Side-chain replacements in a nanobody against a Bordetella lysozyme inhibitor domain

Target, a C-type lysozyme inhibitor domain-containing protein from Bordetella: MFVAAQAPEAPVYLECIVDRPNRKYPFKVTIDEQHQFVTFEDSGSNFVYRLPATFSASTVSFIYERYGSGPAYQISRVDLSVKETFAAVGQTSPGKCSMQKVEKRAF

Starting nanobody binder: QVQLVESGGGLVRTGGSLRLSCAASGSTFGLRYAKWYRQAPGLQREWIATIADPEHIKYASSVEGRFTGSRENEETVYLYLNNLEPEDTAVYYCEVTDFYTDESYWGQGTQVTVSS

Here is the predicted structure of the unmutated complex.
């Protein structure tokens, strides 16, 4: 049985880097279109968050926000670019995601 | 600039309880999580808890089951110290981290002394 490429029913594992003006912010996210959420891993704490996500033909959007503050993310399904927005202070930073490769066992 | 004030320390008997507070102000982008540390005289500083929100809290094994963290808003984090022992005597520190800059900020500490 082959696994269909980019099938919306299988989770997609991404590693993303956002280019903030003063530093790069890495994070990991697993995209689960079937269940309409993402699993976001914050690199500083290693806490993992299950966040509702909005899916369109070209984007996946979710918010990592607590207590009224925190960023929103929009990831392109076409080129894996990412945009991070802190709406309360009008800050937007671009970035790029990469698909994680599943390690194949030779044996 | 984020500013921190720890409070709630004091002198208690063995088996007693205290509530420590960490109050933060001045964040523009919000705060990701808070960490509690303690340092006894002559020892290295020890991590004891990380608190992001009510569903995301971690404890060091040395305090798990006795200490409870809580956070109900961005500005204030609590640490409940129960069943205190003399070995818990230390200055307790709070560290918070800014969401955007990833900079850490520290308070001056609050003394906890547990008598026999």
């Amino acid at each position: 049985m082959f696994v269909a490429a980019q099938a919306p029913e299988a989770p997609v594992y991404l590693e993303c880097i956002v280019d903030r003006p003063n530093r790069k912010y890495p994070f990991k996210v697993t995209i689960d279109e079937q269940h309409q959420f993402v699993t976001f891993e914050d690199s500083g704490s290693n806490f993992v968050y299950r966040l509702p996500a909005t899916f369109s033909a070209s984007t996946v959007s979710f918010i990592y926000e607590r207590y009224g503050s925190g960023p929103a993310y929009q990831i392109s399904r076409v080129d894996l670019s990412v945009k991070e927005t802190f709406a309360a202070v009008g800050q937007t930073s671009p970035g790029k995601c990469s698909m994680q490769k599943v390690e194949k066992r030779a044996f | 600039q984020v500013q921190l004030v720890e409070s709630g320390g004091g002198l208690v008997r063995t088996g007693g309880s205290l509530r420590l507070s960490c109050a933060a102000s001045g964040s523009t982008f919000g705060l990701r999580y808070a960490k509690w540390y303690r340092q006894a005289p002559g020892l290295q500083r020890e991590w004891i808890a990380t608190i992001a929100d009510p569903e995301h809290i971690k404890y060091a094994s040395s305090v798990e089951g006795r200490f409870t963290g809580s956070r109900e808003n961005e500005e204030t984090v609590y640490l409940y110290l129960n069943n205190l022992e003399p070995e818990d005597t230390a200055v307790y520190y709070c560290e918070v981290t800014d969401f955007y800059t990833d900079e850490s900020y520290w308070g001056q500490g609050t003394q906890v002394t547990v008598s026999s």

The target site combines strand residues, including charged R20, R23, D42 and R66 and aromatic F47, Y49, Y64 and F86, with loop residues such as G44, S45, Y67, P71 and V89. Numbering is sequential along each chain, without an antibody scheme. All structures and binding outcomes here are computed, and none is measured. Each variant is compared with the baseline, the best design so far, and every replacement is in the binder.

What does R32->D + T50->M + F99->E do to the starting design?

Result: Predicted binding is about unchanged, and the baseline stays. In CDR1, position 32 trades a salt bridge with target D42 for one with R66, while placing like charge near D42. In CDR3, E99 also pairs with target R66 but gives up Y64 and P71. In CDR2, M50 adds target S45. Gains and losses may cancel.

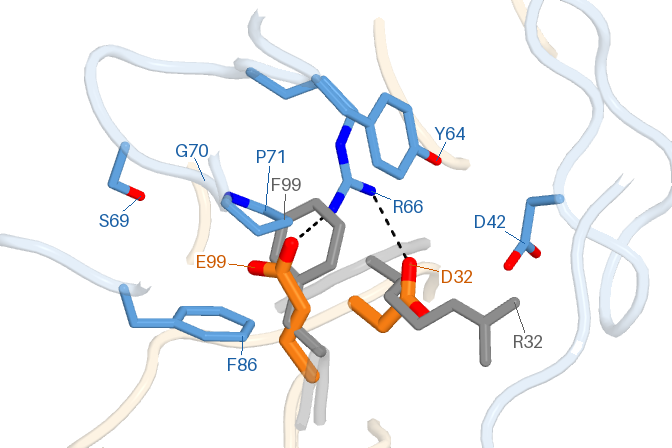
F99->E and R32->D, with old side chains gray, new ones orange, and target residues including D42, Y64 and R66 blue. These views use one predicted model apiece and draw its polar contacts as dashes; the text goes by what most predictions agree on, which may be fewer bonds.

How does D53->R + I57->L in CDR2 fare?

Result: The calculation strongly disfavors it and finds no reliable binding arrangement. Binder D53 forms a salt bridge with target R66, so arginine plausibly turns attraction into repulsion. The replacement of I57, which only grazes target F47, may also contribute.

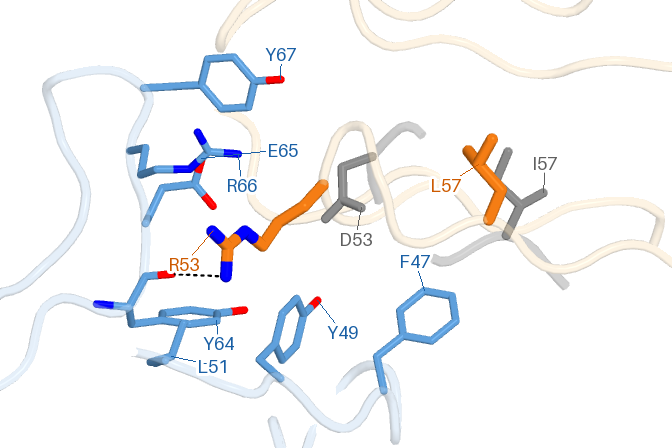
D53->R and I57->L with target F47 and R66.

What follows from F29->W + T50->N?

Result: The pair is predicted to boost binding and becomes the baseline. In CDR1, W29 keeps only target V89 from the F86, V89 and Q91 patch, while N50 still meets F47. Binder F99 gains packing against target R20 and D42, and D53 against Y67, but R32 loses its salt bridge. The replaced residues' own contacts do not explain the gain.

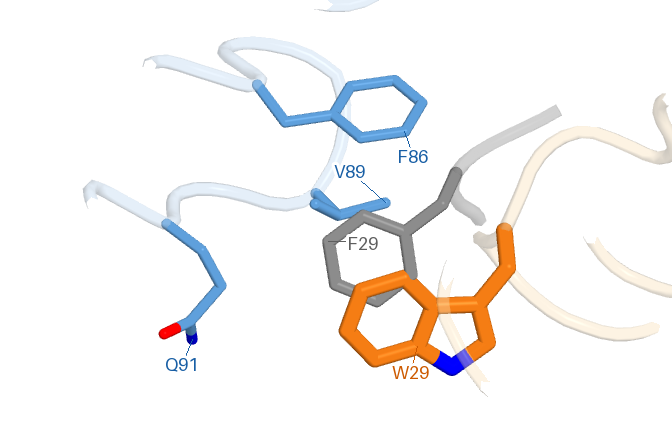
F29->W with target F86, V89 and Q91.

What is the effect of R32->L + Y100->V?

Result: It is predicted to diminish binding sharply, so the baseline holds. In CDR3, Y100 spreads across target R20, F86, V89 and Q91. The smaller valine keeps only F86 and a backbone hydrogen bond to R20, and L32 makes a backbone hydrogen bond to R66. Lost aromatic coverage is a plausible cost.

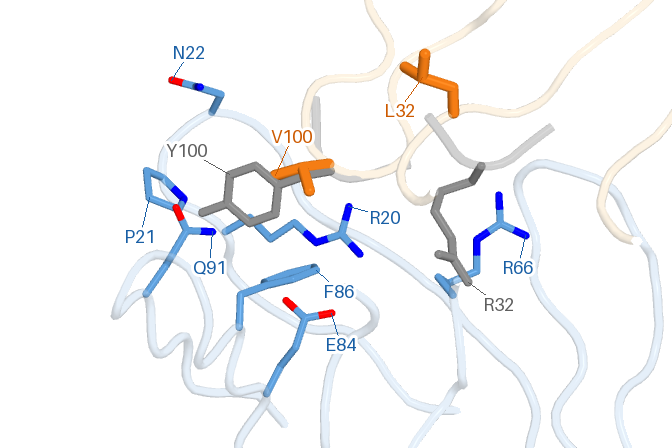
Y100->V and R32->L with target R20, R66, F86 and Q91.

How does T28->I + F99->W + D102->E compare?

Result: This variant is heavily disfavored by the calculation and set aside. Position 28 in CDR1 has no lasting contact either way. W99 exchanges packing against target R20 and Y25 for F40, and E102 in CDR3 gains salt bridges with R20 and R23. Binder D53 loses its hydrogen bond to target Y49, but these mixed changes hardly explain so large a drop.

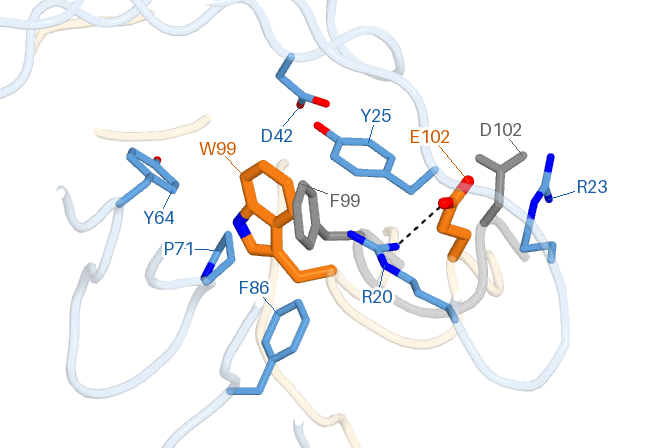
F99->W and D102->E with target R20, R23, Y25 and Y64.

What happens with W29->F + F99->W?

Result: The calculation disfavors the pair, leaving the baseline in place. F29 adds target F86 to V89. W99 retains target Y64, P71 and F86 but no longer lies against R20, Y25 or D42, so the larger ring may fit less well in this setting.

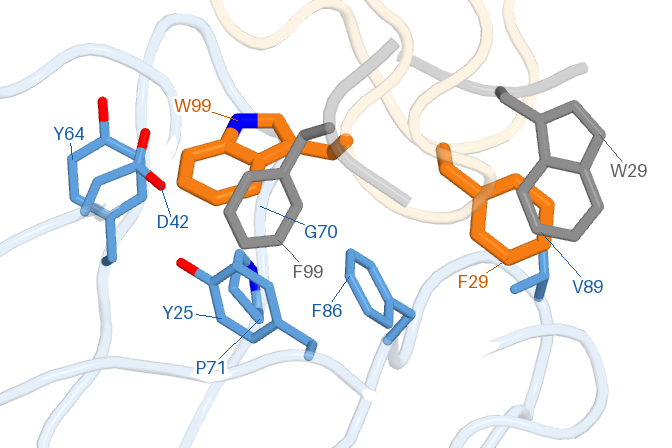
F99->W and W29->F with target Y25, D42, Y64 and F86.

Where does Y33->N + D53->P lead?

Result: Predicted binding falls steeply, with no dependable pose, and neither replacement is kept. In CDR1, Y33 rests against target G44 and S45 and hydrogen bonds to the G44 backbone, which the shorter asparagine may not reach. Proline cannot supply the side-chain hydrogen bond that binder D53 makes to target Y49.

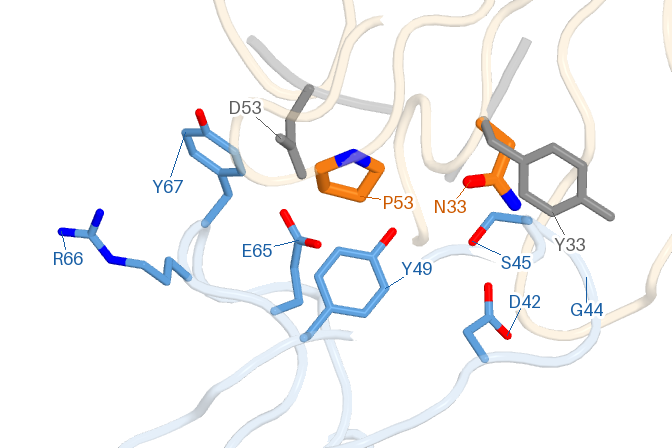
D53->P and Y33->N with target G44, S45, Y49 and R66.

What does T28->I + R32->K + N50->T bring?

Result: The calculation favors it, and all three carry forward. Where R32 only brushes target R66, K32 forms a salt bridge with D42 and lies against Y64, uses that suit its charged tip and hydrocarbon stem. I28 grazes target V89, and the restored T50 keeps F47. Binder F99 gains target R66, S69 and G70. Lysine is a plausible contributor, though it is not tested alone.

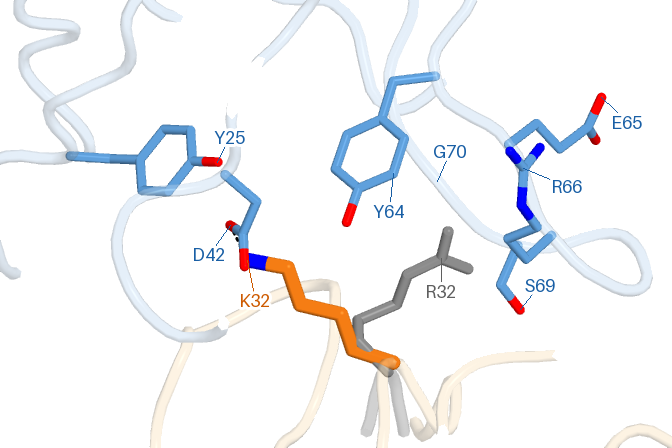
R32->K with target D42, Y64 and R66.

How does G30->L + D53->T + Y100->D perform?

Result: It is predicted to diminish binding greatly, yielding no trustworthy pose, so the baseline stands. Threonine removes the charge that pairs with target R66, and aspartate replaces a ring lying against nonpolar F86 and V89. Leucine also adds bulk to CDR1 near target S69. Any of these could be responsible.

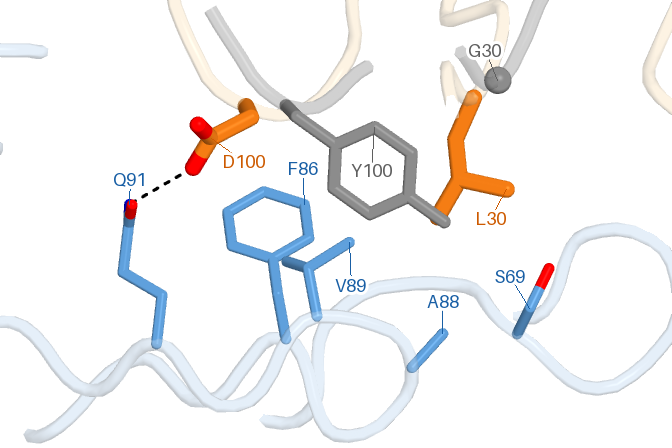
Y100->D and G30->L with target S69, F86 and V89.

What comes of K32->R + A52->F + D53->E?

Result: The variant is strongly disfavored by the calculation and dropped, its placement uncertain. Positions 32 and 53 keep their charges but lengthen, which may misalign their salt bridges with target D42 and R66. In CDR2, phenylalanine may crowd target F47, which the small A52 already touches.

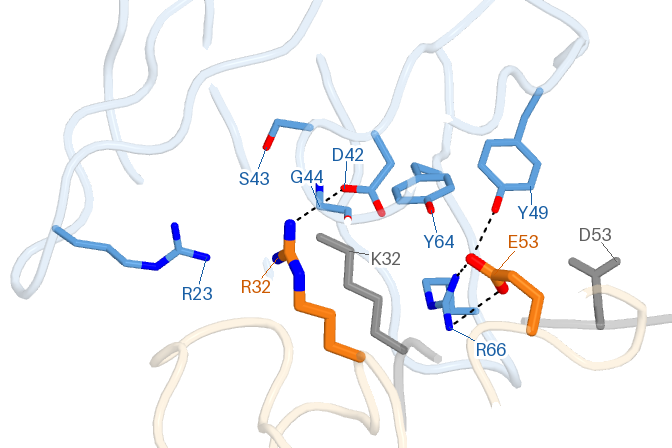
D53->E and K32->R with target D42, Y64 and R66.

What does D53->P + P54->R + I57->M do in CDR2?

Result: A large loss of binding is predicted, and the baseline remains. The binder shifts, with P53 meeting target Y49, Y64 and E65, and R54 hydrogen bonding to the backbone of I63 and Y64. M57 still just skims target F47. The salt bridge to target R66 is gone and R54 brings positive charge near it, which may outweigh the new contacts.

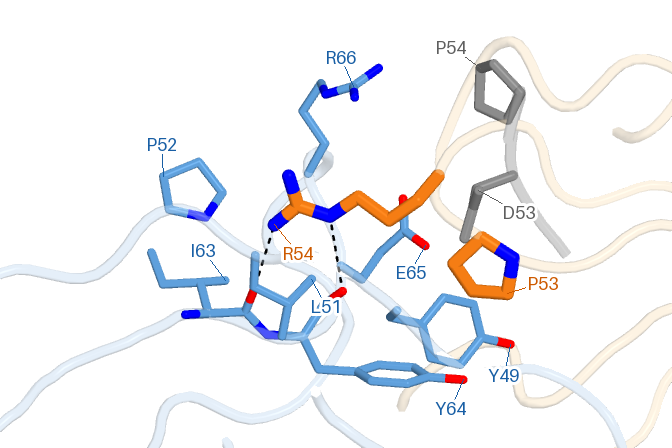
P54->R and D53->P with target Y49, Y64 and R66, the old binder laid onto the new pose.

How does W29->T + H56->Y turn out?

Result: The calculation ranks the pair far below the baseline, which stays, and cannot place the binder confidently. W29 only brushes target S69 at this stage. H56 in CDR2 lies against target F47 and Y49 and hydrogen bonds to the V48 backbone, a geometry that the longer tyrosine may disrupt.

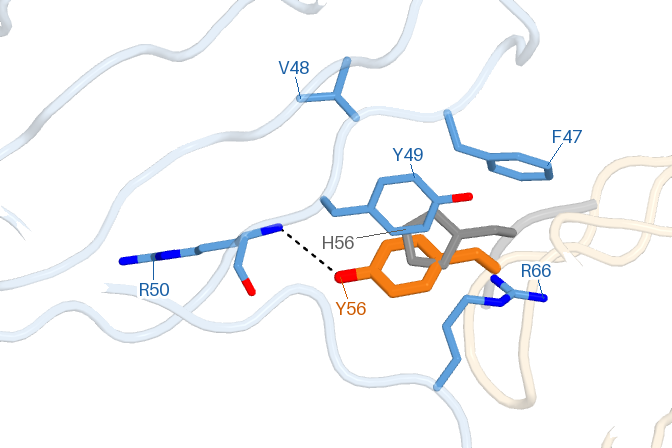
H56->Y with target F47, V48 and Y49.

What is the outcome of D98->L + F99->W + D102->E in CDR3?

Result: These replacements are predicted to boost binding and form the new baseline. W99 keeps target Y64, R66, S69, G70 and P71 and adds F86. E102 retains the salt bridge with target R20, while L98, like D98, makes no lasting contact. Binder I28 and W29 settle against target V89, and W29 also against F86. W99 and E102 appear together in an earlier, disfavored variant, so their value seems to depend on the surrounding sequence.

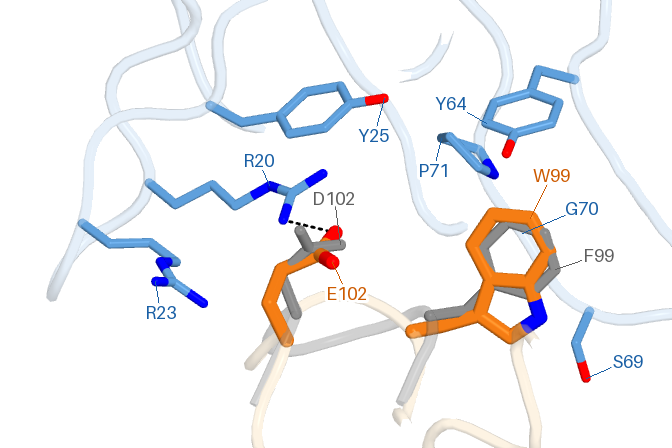
F99->W and D102->E with target R20, R23, Y64 and P71.

What effect does W29->F + K32->Y have?

Result: It is predicted to diminish binding severely and is not adopted. F29 keeps target V89 but loses F86 and Q91. Uncharged Y32 forfeits both the salt bridge with target D42 and the contact with Y64, and finds no steady substitute.

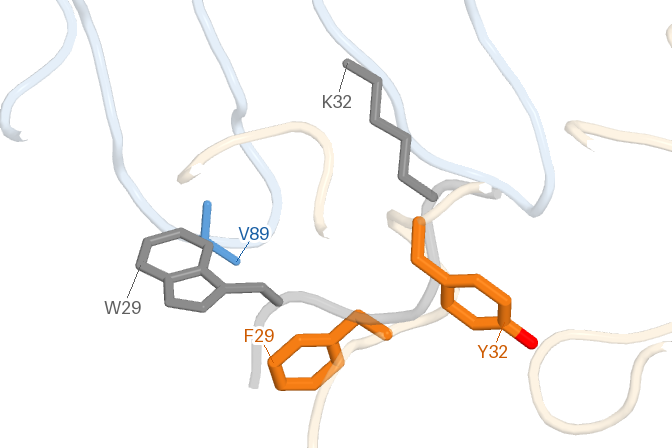
W29->F and K32->Y with target V89, the old binder laid onto the new pose.

How does K32->H + D53->P + H56->V measure up?

Result: The calculation strongly disfavors it, giving no reliable pose, and the baseline is kept. Histidine is shorter than lysine and mostly neutral, proline has no charge, and valine has no hydrogen-bonding side chain. Links to target D42, R66 and V48 are probably all compromised.

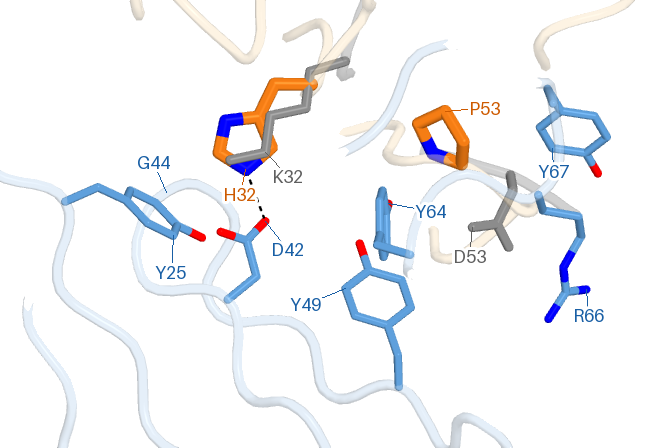
K32->H and D53->P with target D42, Y64 and R66.

What results from W29->F + E55->R?

Result: Predicted binding stays about level, and the baseline is unchanged. F29 again gives up target F86 and Q91, while position 55 in CDR2 has no lasting contact with either charge. This suggests that K32->Y accounts for much of the loss seen with W29->F + K32->Y.

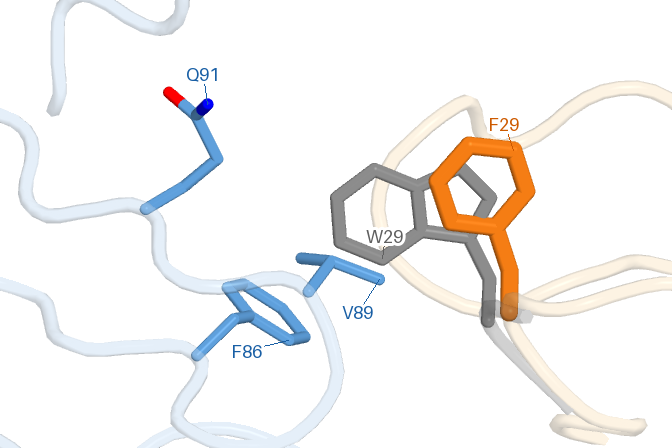
W29->F with target F86, V89 and Q91.

What happens with Y33->F + K58->S + Y100->M?

Result: The variant is heavily disfavored by the calculation and discarded. F33 still rests against target G44 and S45 but lacks the hydroxyl that bonds to the G44 backbone. In CDR2, the short S58 loses the hydrogen bond to the target S45 backbone and most contact with F47. M100 keeps target F86 and Q91 but no longer lies along R20. These losses may add up.

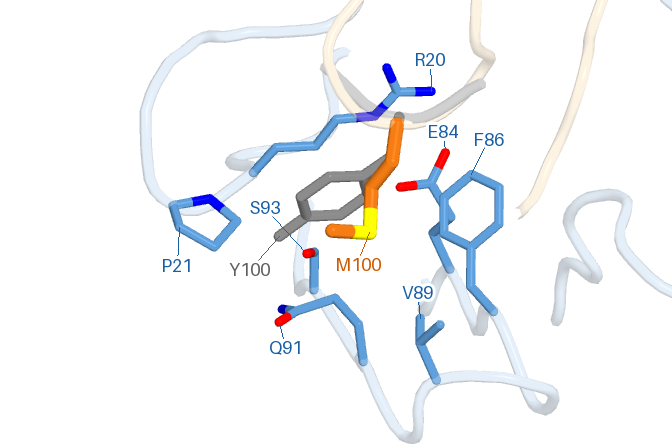
Y100->M with target R20, F86 and Q91.

How does D53->N + T101->R + E102->G fare?

Result: Predicted binding drops steeply, with no credible pose, so the baseline holds. N53 and G102 remove the acids that pair with target R66 and R20, and R101 adds positive charge to CDR3 near target R23. All three plausibly suit this arginine-rich surface poorly.

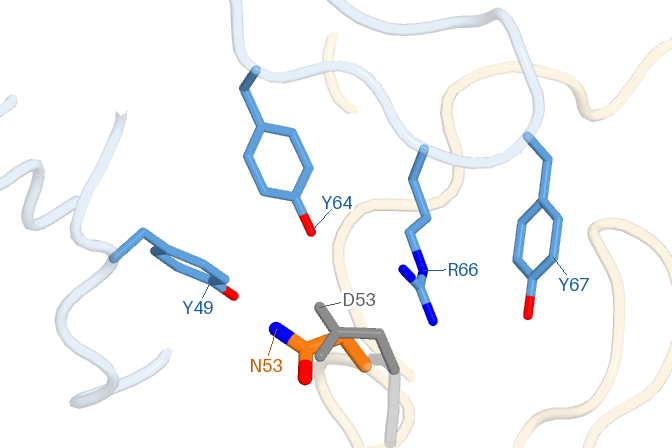
D53->N with target Y64, R66 and Y67.

What does W29->F + P54->E + E102->D do?

Result: It is predicted to diminish binding, and the baseline stays. F29 trades target F86 and Q91 for A88, E54 only skims R66 and Y67, and the shorter D102 pairs with R23 instead of R20. Binder Y33 also loses its hydrogen bond to target G44. No single cause stands out.

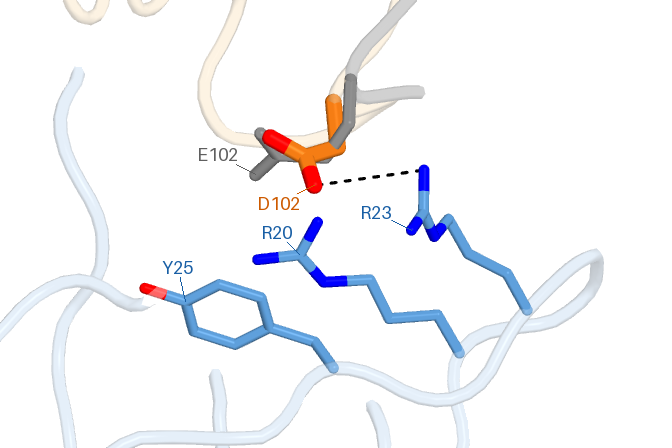
E102->D with target R20, R23 and Y25.

The best design carries T28->I + F29->W + R32->K + D98->L + F99->W + D102->E. The calculation favors it far above the start and models its interface confidently.

Final binder: QVQLVESGGGLVRTGGSLRLSCAASGSIWGLKYAKWYRQAPGLQREWIATIADPEHIKYASSVEGRFTGSRENEETVYLYLNNLEPEDTAVYYCEVTLWYTEESYWGQGTQVTVSS

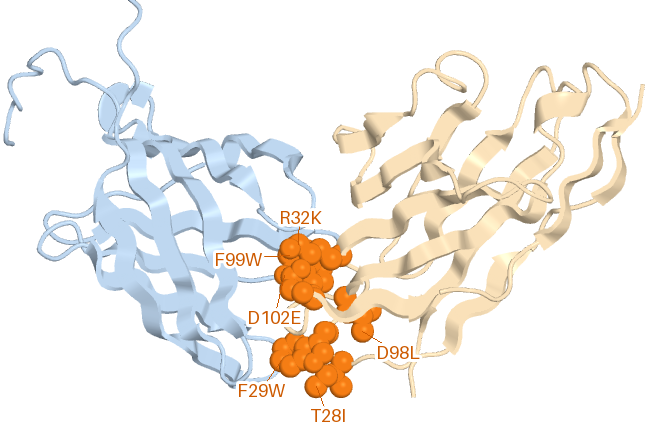
The final complex, with the target pale blue, the binder pale orange, and side chains that differ from the start as orange spheres.

Against this target, the predictions favor well-placed charges: binder K32 facing target D42, D53 facing R66, and E102 facing R20. They favor aromatic side chains at binder 29, 99 and 100 around target F86, covering V89, Y64 and P71, and R20 respectively, though the better ring at 29 or 99 depends on context. They also favor keeping binder Y33, H56 and K58, which hydrogen bond to the target backbone at G44, V48 and S45, with small T50 and A52 against target F47.

The predictions argue against replacing binder D53, since every such variant fares far worse, even with glutamate or asparagine. They also discourage a neutral residue at 32, a nonaromatic one at 100, and added positive charge beside the target's arginines. Because replacements always come in groups, each of these preferences is an inference.